Interviewer: The target is the lasso peptide biosynthesis B2 protein from Chitinophagia, possibly a single domain of it: MGKPVDLHYQISDPSADQLTTLRAVKLALSRCHRYVPWNTECYTQALTARIMLRRRQIPMLLFVGFKKQEAGPLQGHAWTSCGSYILTGYRADLSSYSINGCFL

The starting binder is a nanobody, numbered sequentially along its chain: QVQLVESGGGSVQPGGSLRLSCVVSGYSISGLDMGWFRQVPGKGLEWVSGIKSSSGKTYYADSVKGRFTISQDNAKNTVYLQMNSLKPEDTAMYYCAAFMDDDEYDMPRLYWGKGTQVTVSS

Designer: All the structures and outcomes here are predicted by computer, and none has been checked by experiment.

Interviewer: The first trial is R109F, in the binder's CDR3. Is predicted binding better, or not?

Designer: It's far worse. R109 rests against the target's S84 and Y85 and hydrogen-bonds to Y85. Phenylalanine gives up both the charge and the hydrogen-bonding groups, which may explain why the variant has no reliable bound pose. R109 stays.

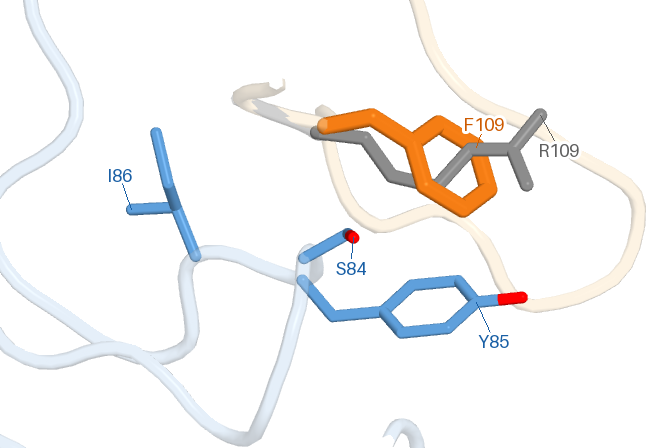
R109F beside target S84, Y85 and I86, with the old side chain gray, the new one orange and the target's residues blue. These views use one predicted model apiece and draw its polar contacts as dashes; the text goes by what most predictions agree on, which may be fewer bonds.

Interviewer: How would you tag the prediction for D106Y, in the same loop: better, worse or a tie?

Designer: A tie. Aspartate and tyrosine both hydrogen-bond to the target's K26 through their backbone, so the side chain seems to matter little to that contact. The starting design stands.

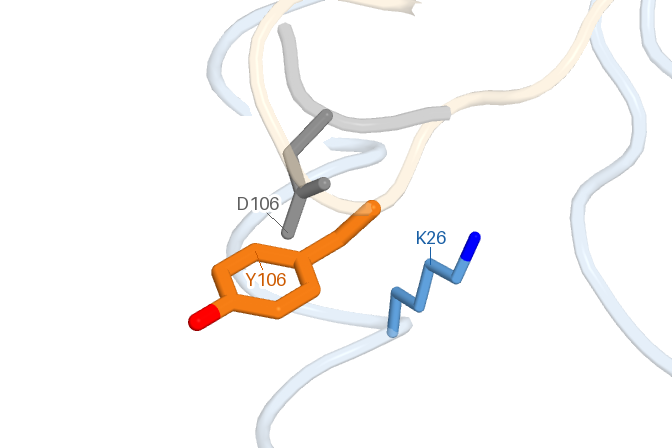
D106Y with the target's K26.

Interviewer: I wonder whether F99H, also in CDR3, is expected to make a weaker binder.

Designer: Yes, a weaker one. F99 lies against L94 and S95 in a target loop, whereas with histidine the model finds no dependable pose. A more polar ring is probably a poor partner for the target's leucine. We keep F99.

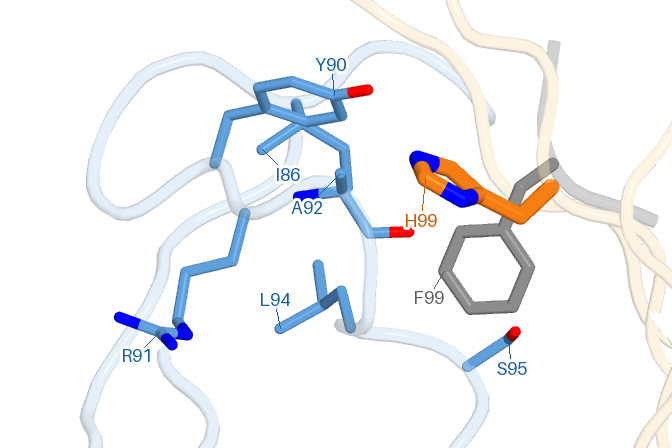
F99H near the target's Y90, L94 and S95.

Interviewer: Does I29V, in CDR1, improve predicted binding?

Designer: No, it's essentially unchanged. Neither residue keeps in touch with the target. Elsewhere, the binder's R109 gains a salt bridge to target D13 and a hydrogen bond to target S84, without evident benefit, so the edit is dropped.

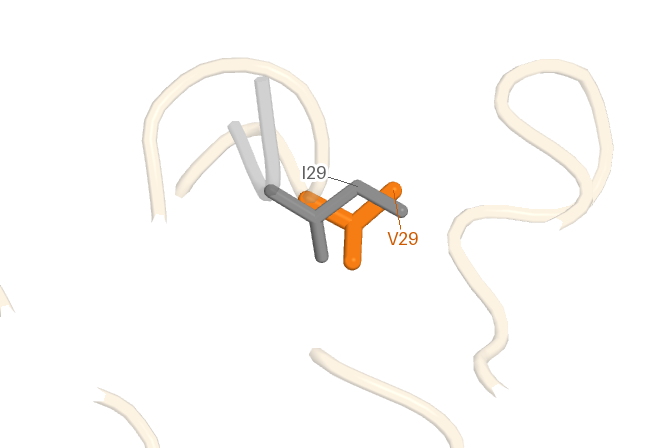
I29V, with no target residue close enough to draw.

Interviewer: Better, worse or a tie for the modelled binding of D106E/M107L?

Designer: Better, and this becomes the best design so far. The backbone bond from D106 to target K26 gives way to a salt bridge from E106 to R23 on the same target helix, plausibly thanks to glutamate's longer reach. L107 keeps methionine's packing against the target's L22, K26 and Y85 and adds L87, suggesting that a branched hydrophobe fits well between helix and strand. The binder's D101 also settles against target Y90. Since the edits arrive together, neither can take the credit alone.

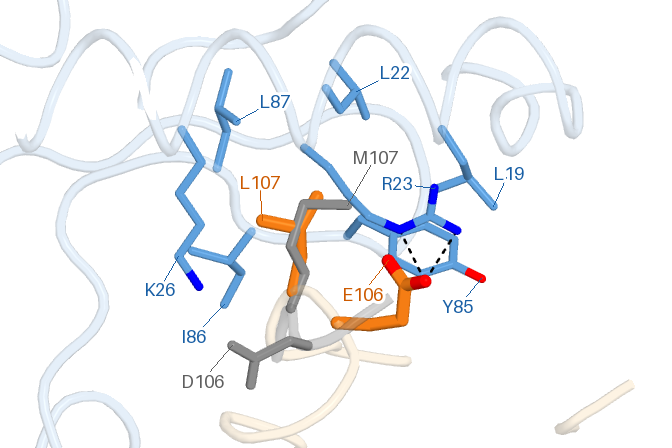
D106E/M107L among the target's L22, R23, K26, Y85 and L87.

Interviewer: With both carried forward, might F99L weaken predicted binding?

Designer: It strengthens it, in fact. Leucine still touches the target's L94 and S95 and now meets Y90 too. The binder's framework F37 gains contact with target S95, while D101 stops packing against Y90. I infer that a compact, nonpolar side chain fits this loop better than a ring does. F99L joins the best design so far.

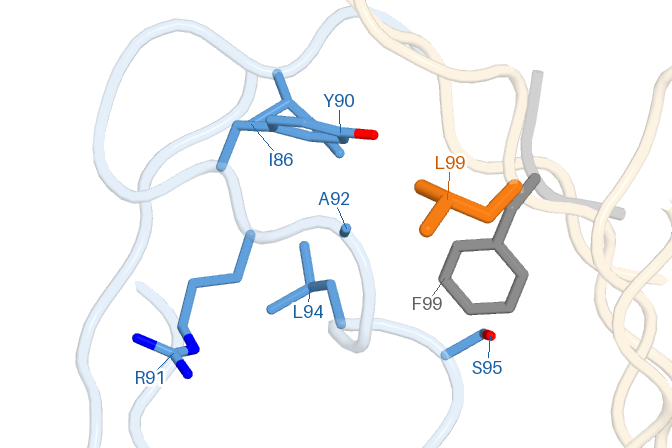
F99L with the target loop that includes Y90, L94 and S95.

Interviewer: Is binding predicted to be better after P108F in CDR3, or not?

Designer: No, it's much worse. Like proline, phenylalanine makes a backbone hydrogen bond with target I86 and lies against I86 and Y90. But the binder's L99 loses target L94 and S95, and D101 loses its hydrogen bond to target Y90. The bulky ring may disturb its neighbors, and new contacts from binder D102 and Y105 to target Y85 and L19, respectively, don't compensate. Proline stays.

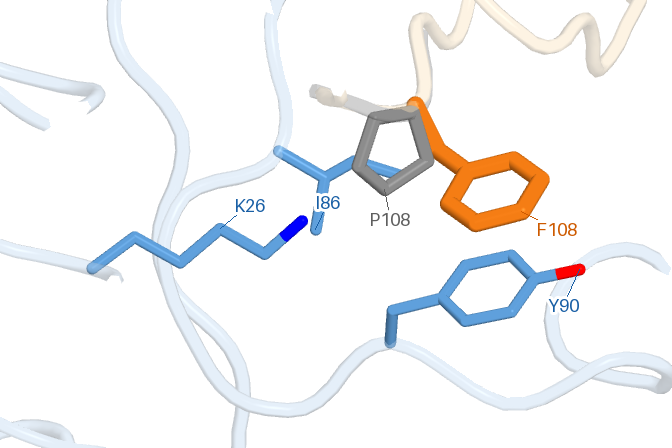
P108F with the target's K26, I86 and Y90.

Interviewer: Which tag does the prediction give L99M?

Designer: Worse, by a wide margin. Methionine keeps the target's Y90 and L94 but misses S95. The binder also loses the D101 hydrogen bond to target Y90 and the D102 salt bridge to target K26, though Y105 and Y111 pick up contacts. Being nonpolar seems insufficient here, and leucine's branched shape may help seat the loop. L99 remains.

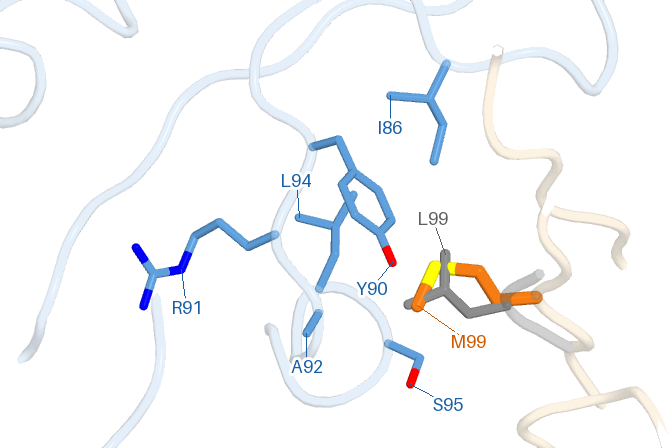
L99M near the target's Y90, L94 and S95.

Interviewer: Could you tell me whether P108M/L110I is modelled as a weaker binder?

Designer: Yes, far weaker. P108 and L110 form backbone hydrogen bonds with the target's I86 and S84, respectively, and both lean on I86. With the edits, no trustworthy pose emerges. Extra length at 108 or branching next to the backbone at 110 could upset that pairing, but the trial can't separate them. Neither is kept.

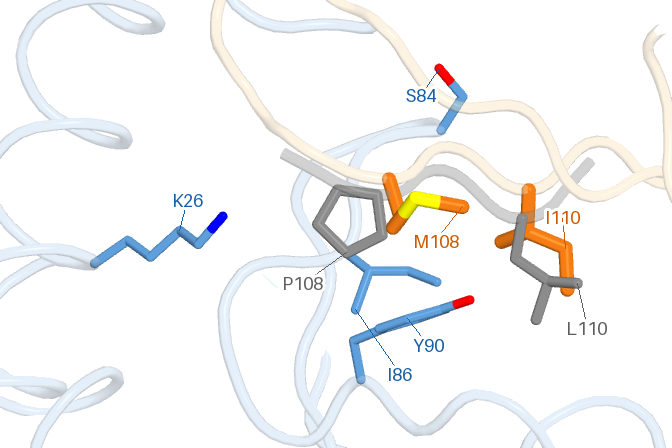
P108M/L110I with the target's K26, S84, I86 and Y90.

Interviewer: In CDR1, does D33W give better predicted binding?

Designer: No, worse. D33 only grazes the target's A92 and S95. Tryptophan adds a hydrogen bond to the backbone of A92, but the binder's L99 loses contact with target S95. Perhaps the large ring crowds a spot that CDR3 already uses, so D33 stays.

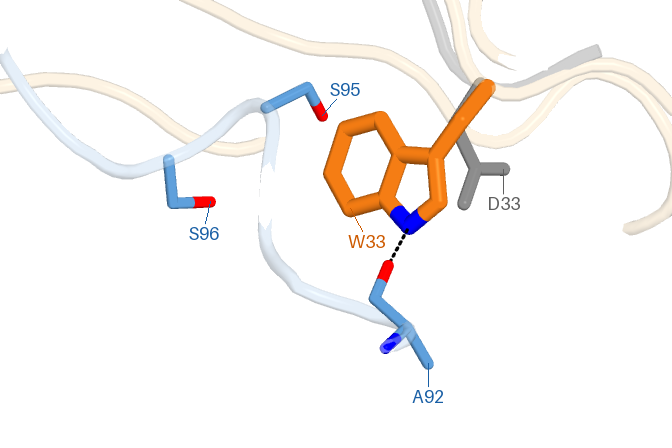
D33W beside the target's A92, S95 and S96.

Interviewer: Tag the expected result of P108G: better, worse or a tie.

Designer: A tie. Glycine keeps the backbone bond to target I86 but loses proline's packing on I86 and Y90. Meanwhile, binder D101 moves against target Y90, and the backbone of binder D103 bonds to target K26, which may offset the loss. Proline's ring appears dispensable, but without a gain the edit isn't adopted.

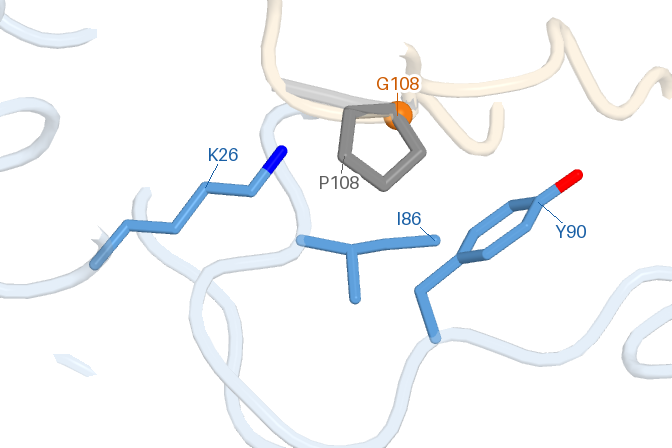
P108G with the target's K26, I86 and Y90.

Interviewer: And would P108R be predicted to weaken binding?

Designer: Yes, greatly. Where proline sits against the target's I86 and Y90, arginine yields no convincing pose. Alongside the phenylalanine and glycine results, that suggests this position has room only for small residues. P108 is retained.

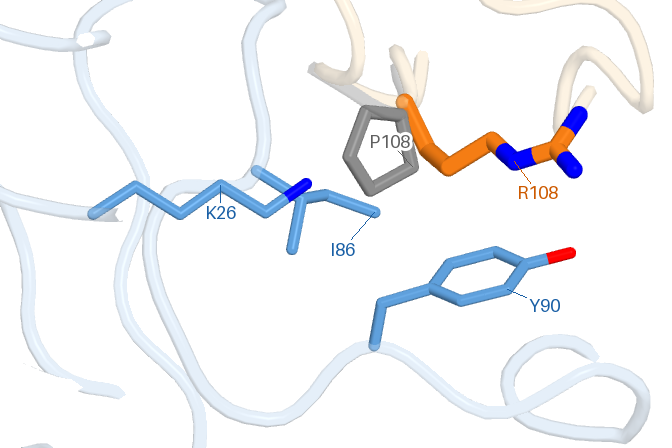
P108R near the target's K26, I86 and Y90.

Interviewer: Is computed binding any better with D33S?

Designer: No, it's about the same. Serine brushes the target's A92 and S95 just as aspartate does. The charge seems unimportant, which fits the idea that tryptophan's trouble is bulk. The best design so far is unchanged.

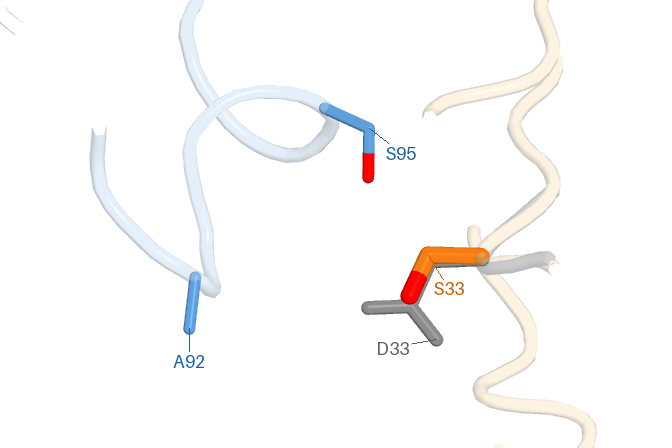
D33S beside the target's A92 and S95.

Interviewer: What's the predicted tag for L110R, in CDR3?

Designer: Better, so it enters the best design so far. Arginine keeps the backbone bond to target S84 but gives up leucine's packing on I86. Binder F37 also loses target S95, and binder L99 loses target L94. The contacts don't explain the gain, though they suggest this position needn't be hydrophobic.

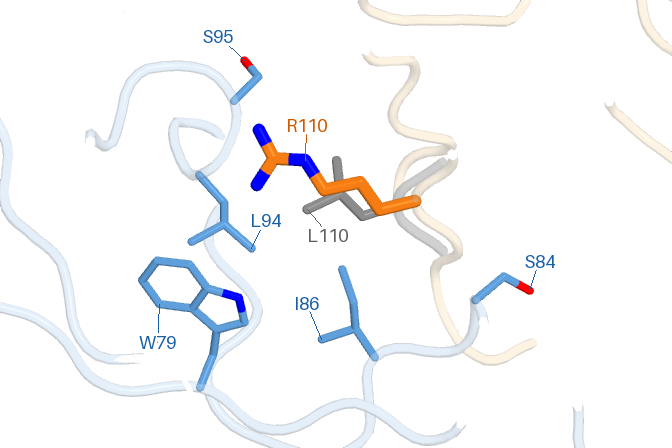
L110R with the target's W79, S84, I86, L94 and S95.

Interviewer: Building on that, I wonder whether I29V/S53G, in CDR1 and CDR2, lowers predicted affinity.

Designer: It's no weaker, just equivalent. Neither position has a lasting target contact before or after. The binder's K52 loses its hydrogen bond to the backbone of target A92, at no apparent cost. The pair is left out.

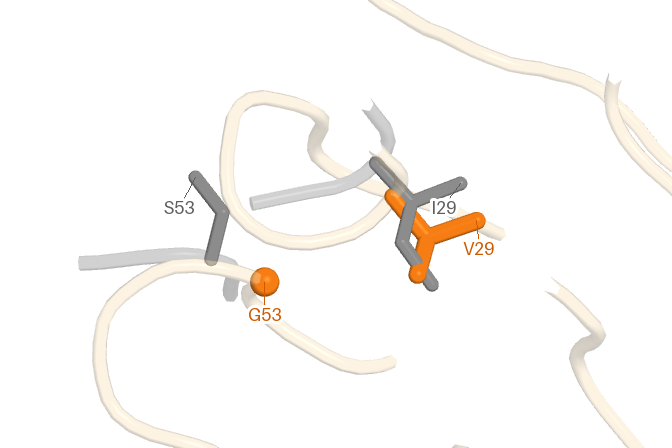
I29V/S53G, with no target residue near enough to show.

Interviewer: Is binding expected to be better after L107V/R109S, or not?

Designer: No, it's far worse. L107 nestles against the target's L22, K26 and Y85, and R109 covers S84 and Y85. With both shortened, the complex can't be placed with confidence. Losing cover around target Y85 is a plausible cause, although either edit could be responsible. Both are discarded.

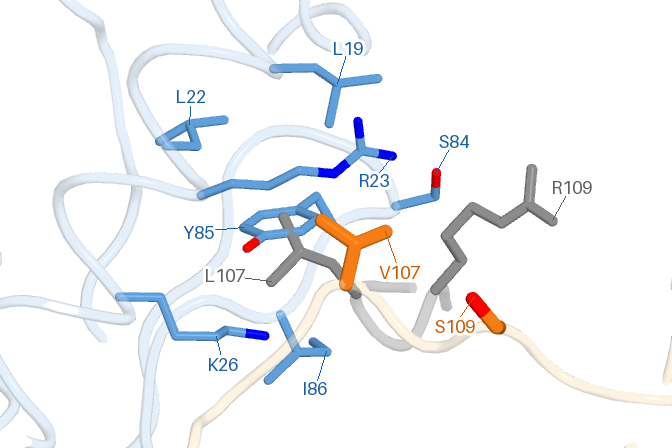
L107V/R109S among the target's L22, K26, S84 and Y85.

Interviewer: Better, worse or a tie in the prediction for I29V/M100Y?

Designer: A tie. Position 100 is in CDR3, but like 29 it holds no steady contact with either residue in place. Binder R109 trades packing on target S84 for hydrogen bonds to S84 and Y85 and a salt bridge to D13, while binder E106 loses its bridge to target R23. The changes may cancel out, and neither edit is kept.

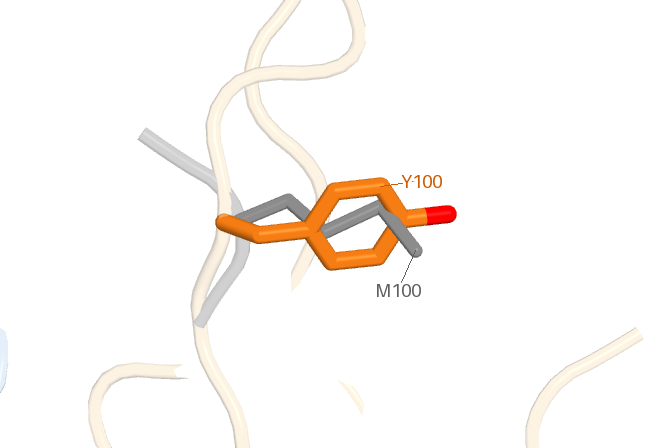
M100Y, with no target residue within drawing range.

Interviewer: Might S53G by itself make a weaker binder in the model?

Designer: No, a comparable one. Neither serine nor glycine engages the target, and binder K52 again loses its bond to target A92. That ties the loss to S53G and suggests the bond contributes little. S53 stays.

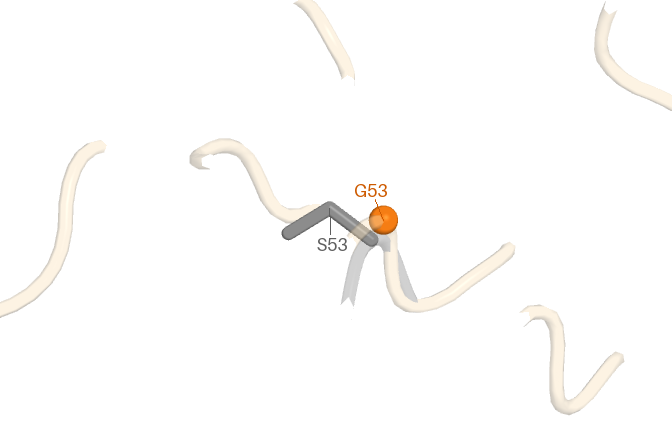
S53G, with no target residue close enough to appear.

Interviewer: Does D101Y, in CDR3, improve predicted binding?

Designer: No, it's about level. Aspartate hydrogen-bonds to target Y90, whereas tyrosine finds no stable partner. Binder D102 now touches and hydrogen-bonds to target Y85, and binder R109 forms a salt bridge with target D13, possibly making up the difference. D101 is kept.

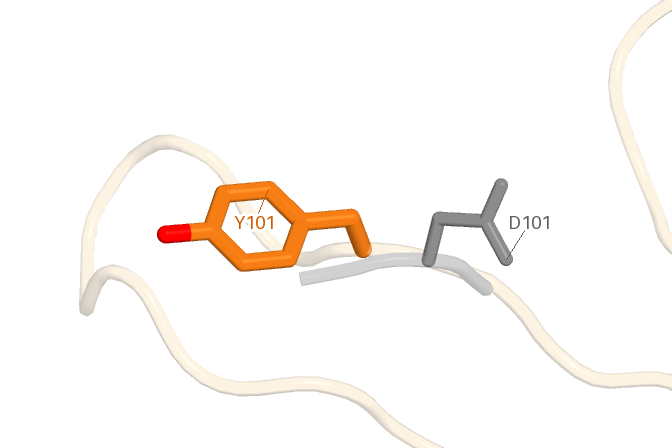
D101Y, with the old binder laid onto the new pose and no target residue close enough to draw.

Interviewer: Which design is best overall?

Designer: The one carrying F99L/D106E/M107L/L110R. It has a confidently modelled interface and is predicted to bind far better than the starting design: QVQLVESGGGSVQPGGSLRLSCVVSGYSISGLDMGWFRQVPGKGLEWVSGIKSSSGKTYYADSVKGRFTISQDNAKNTVYLQMNSLKPEDTAMYYCAALMDDDEYELPRRYWGKGTQVTVSS

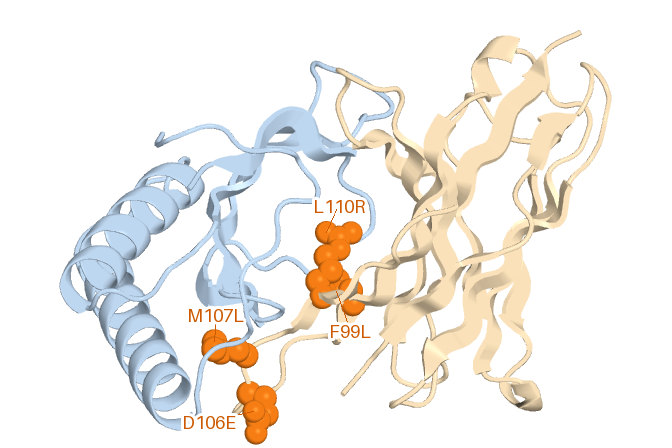
The whole final complex, with the target pale blue, the binder pale orange and the side chains that differ from the start as orange spheres.

Interviewer: What does this target want from a binder?

Designer: The predictions favor a CDR3 whose backbone pairs with the target's S84 and I86 through binder positions 110 and 108. Position 108 does best with a small residue, proline or glycine, and arginine outperforms leucine at 110 for unclear reasons. Between them, R109 covers target S84 and Y85. At 99, leucine is the favored side chain, lying against target Y90 and S95. The favored pair at 106 and 107 is glutamate, bridging to target R23, and leucine, packing against target L22, K26 and Y85. Binder D102 supplies another negative charge opposite that helix, at K26.

The framework contributes too, though no trial edits it. Binder L45 and W112 meet target I99, binder W47 lies along target S95, S96 and S98, binder Y95 touches target H8, and binder D62 pairs with target K68.

The predictions argue against large residues at 108, tryptophan at 33, histidine or methionine at 99, phenylalanine at 109, and shortening 107 and 109 together. The edits tried at 29, 53, 100 and 101 make little difference. Extra contacts alone are a poor guide, and what seems to count is side chains that fit without unsettling the rest of CDR3.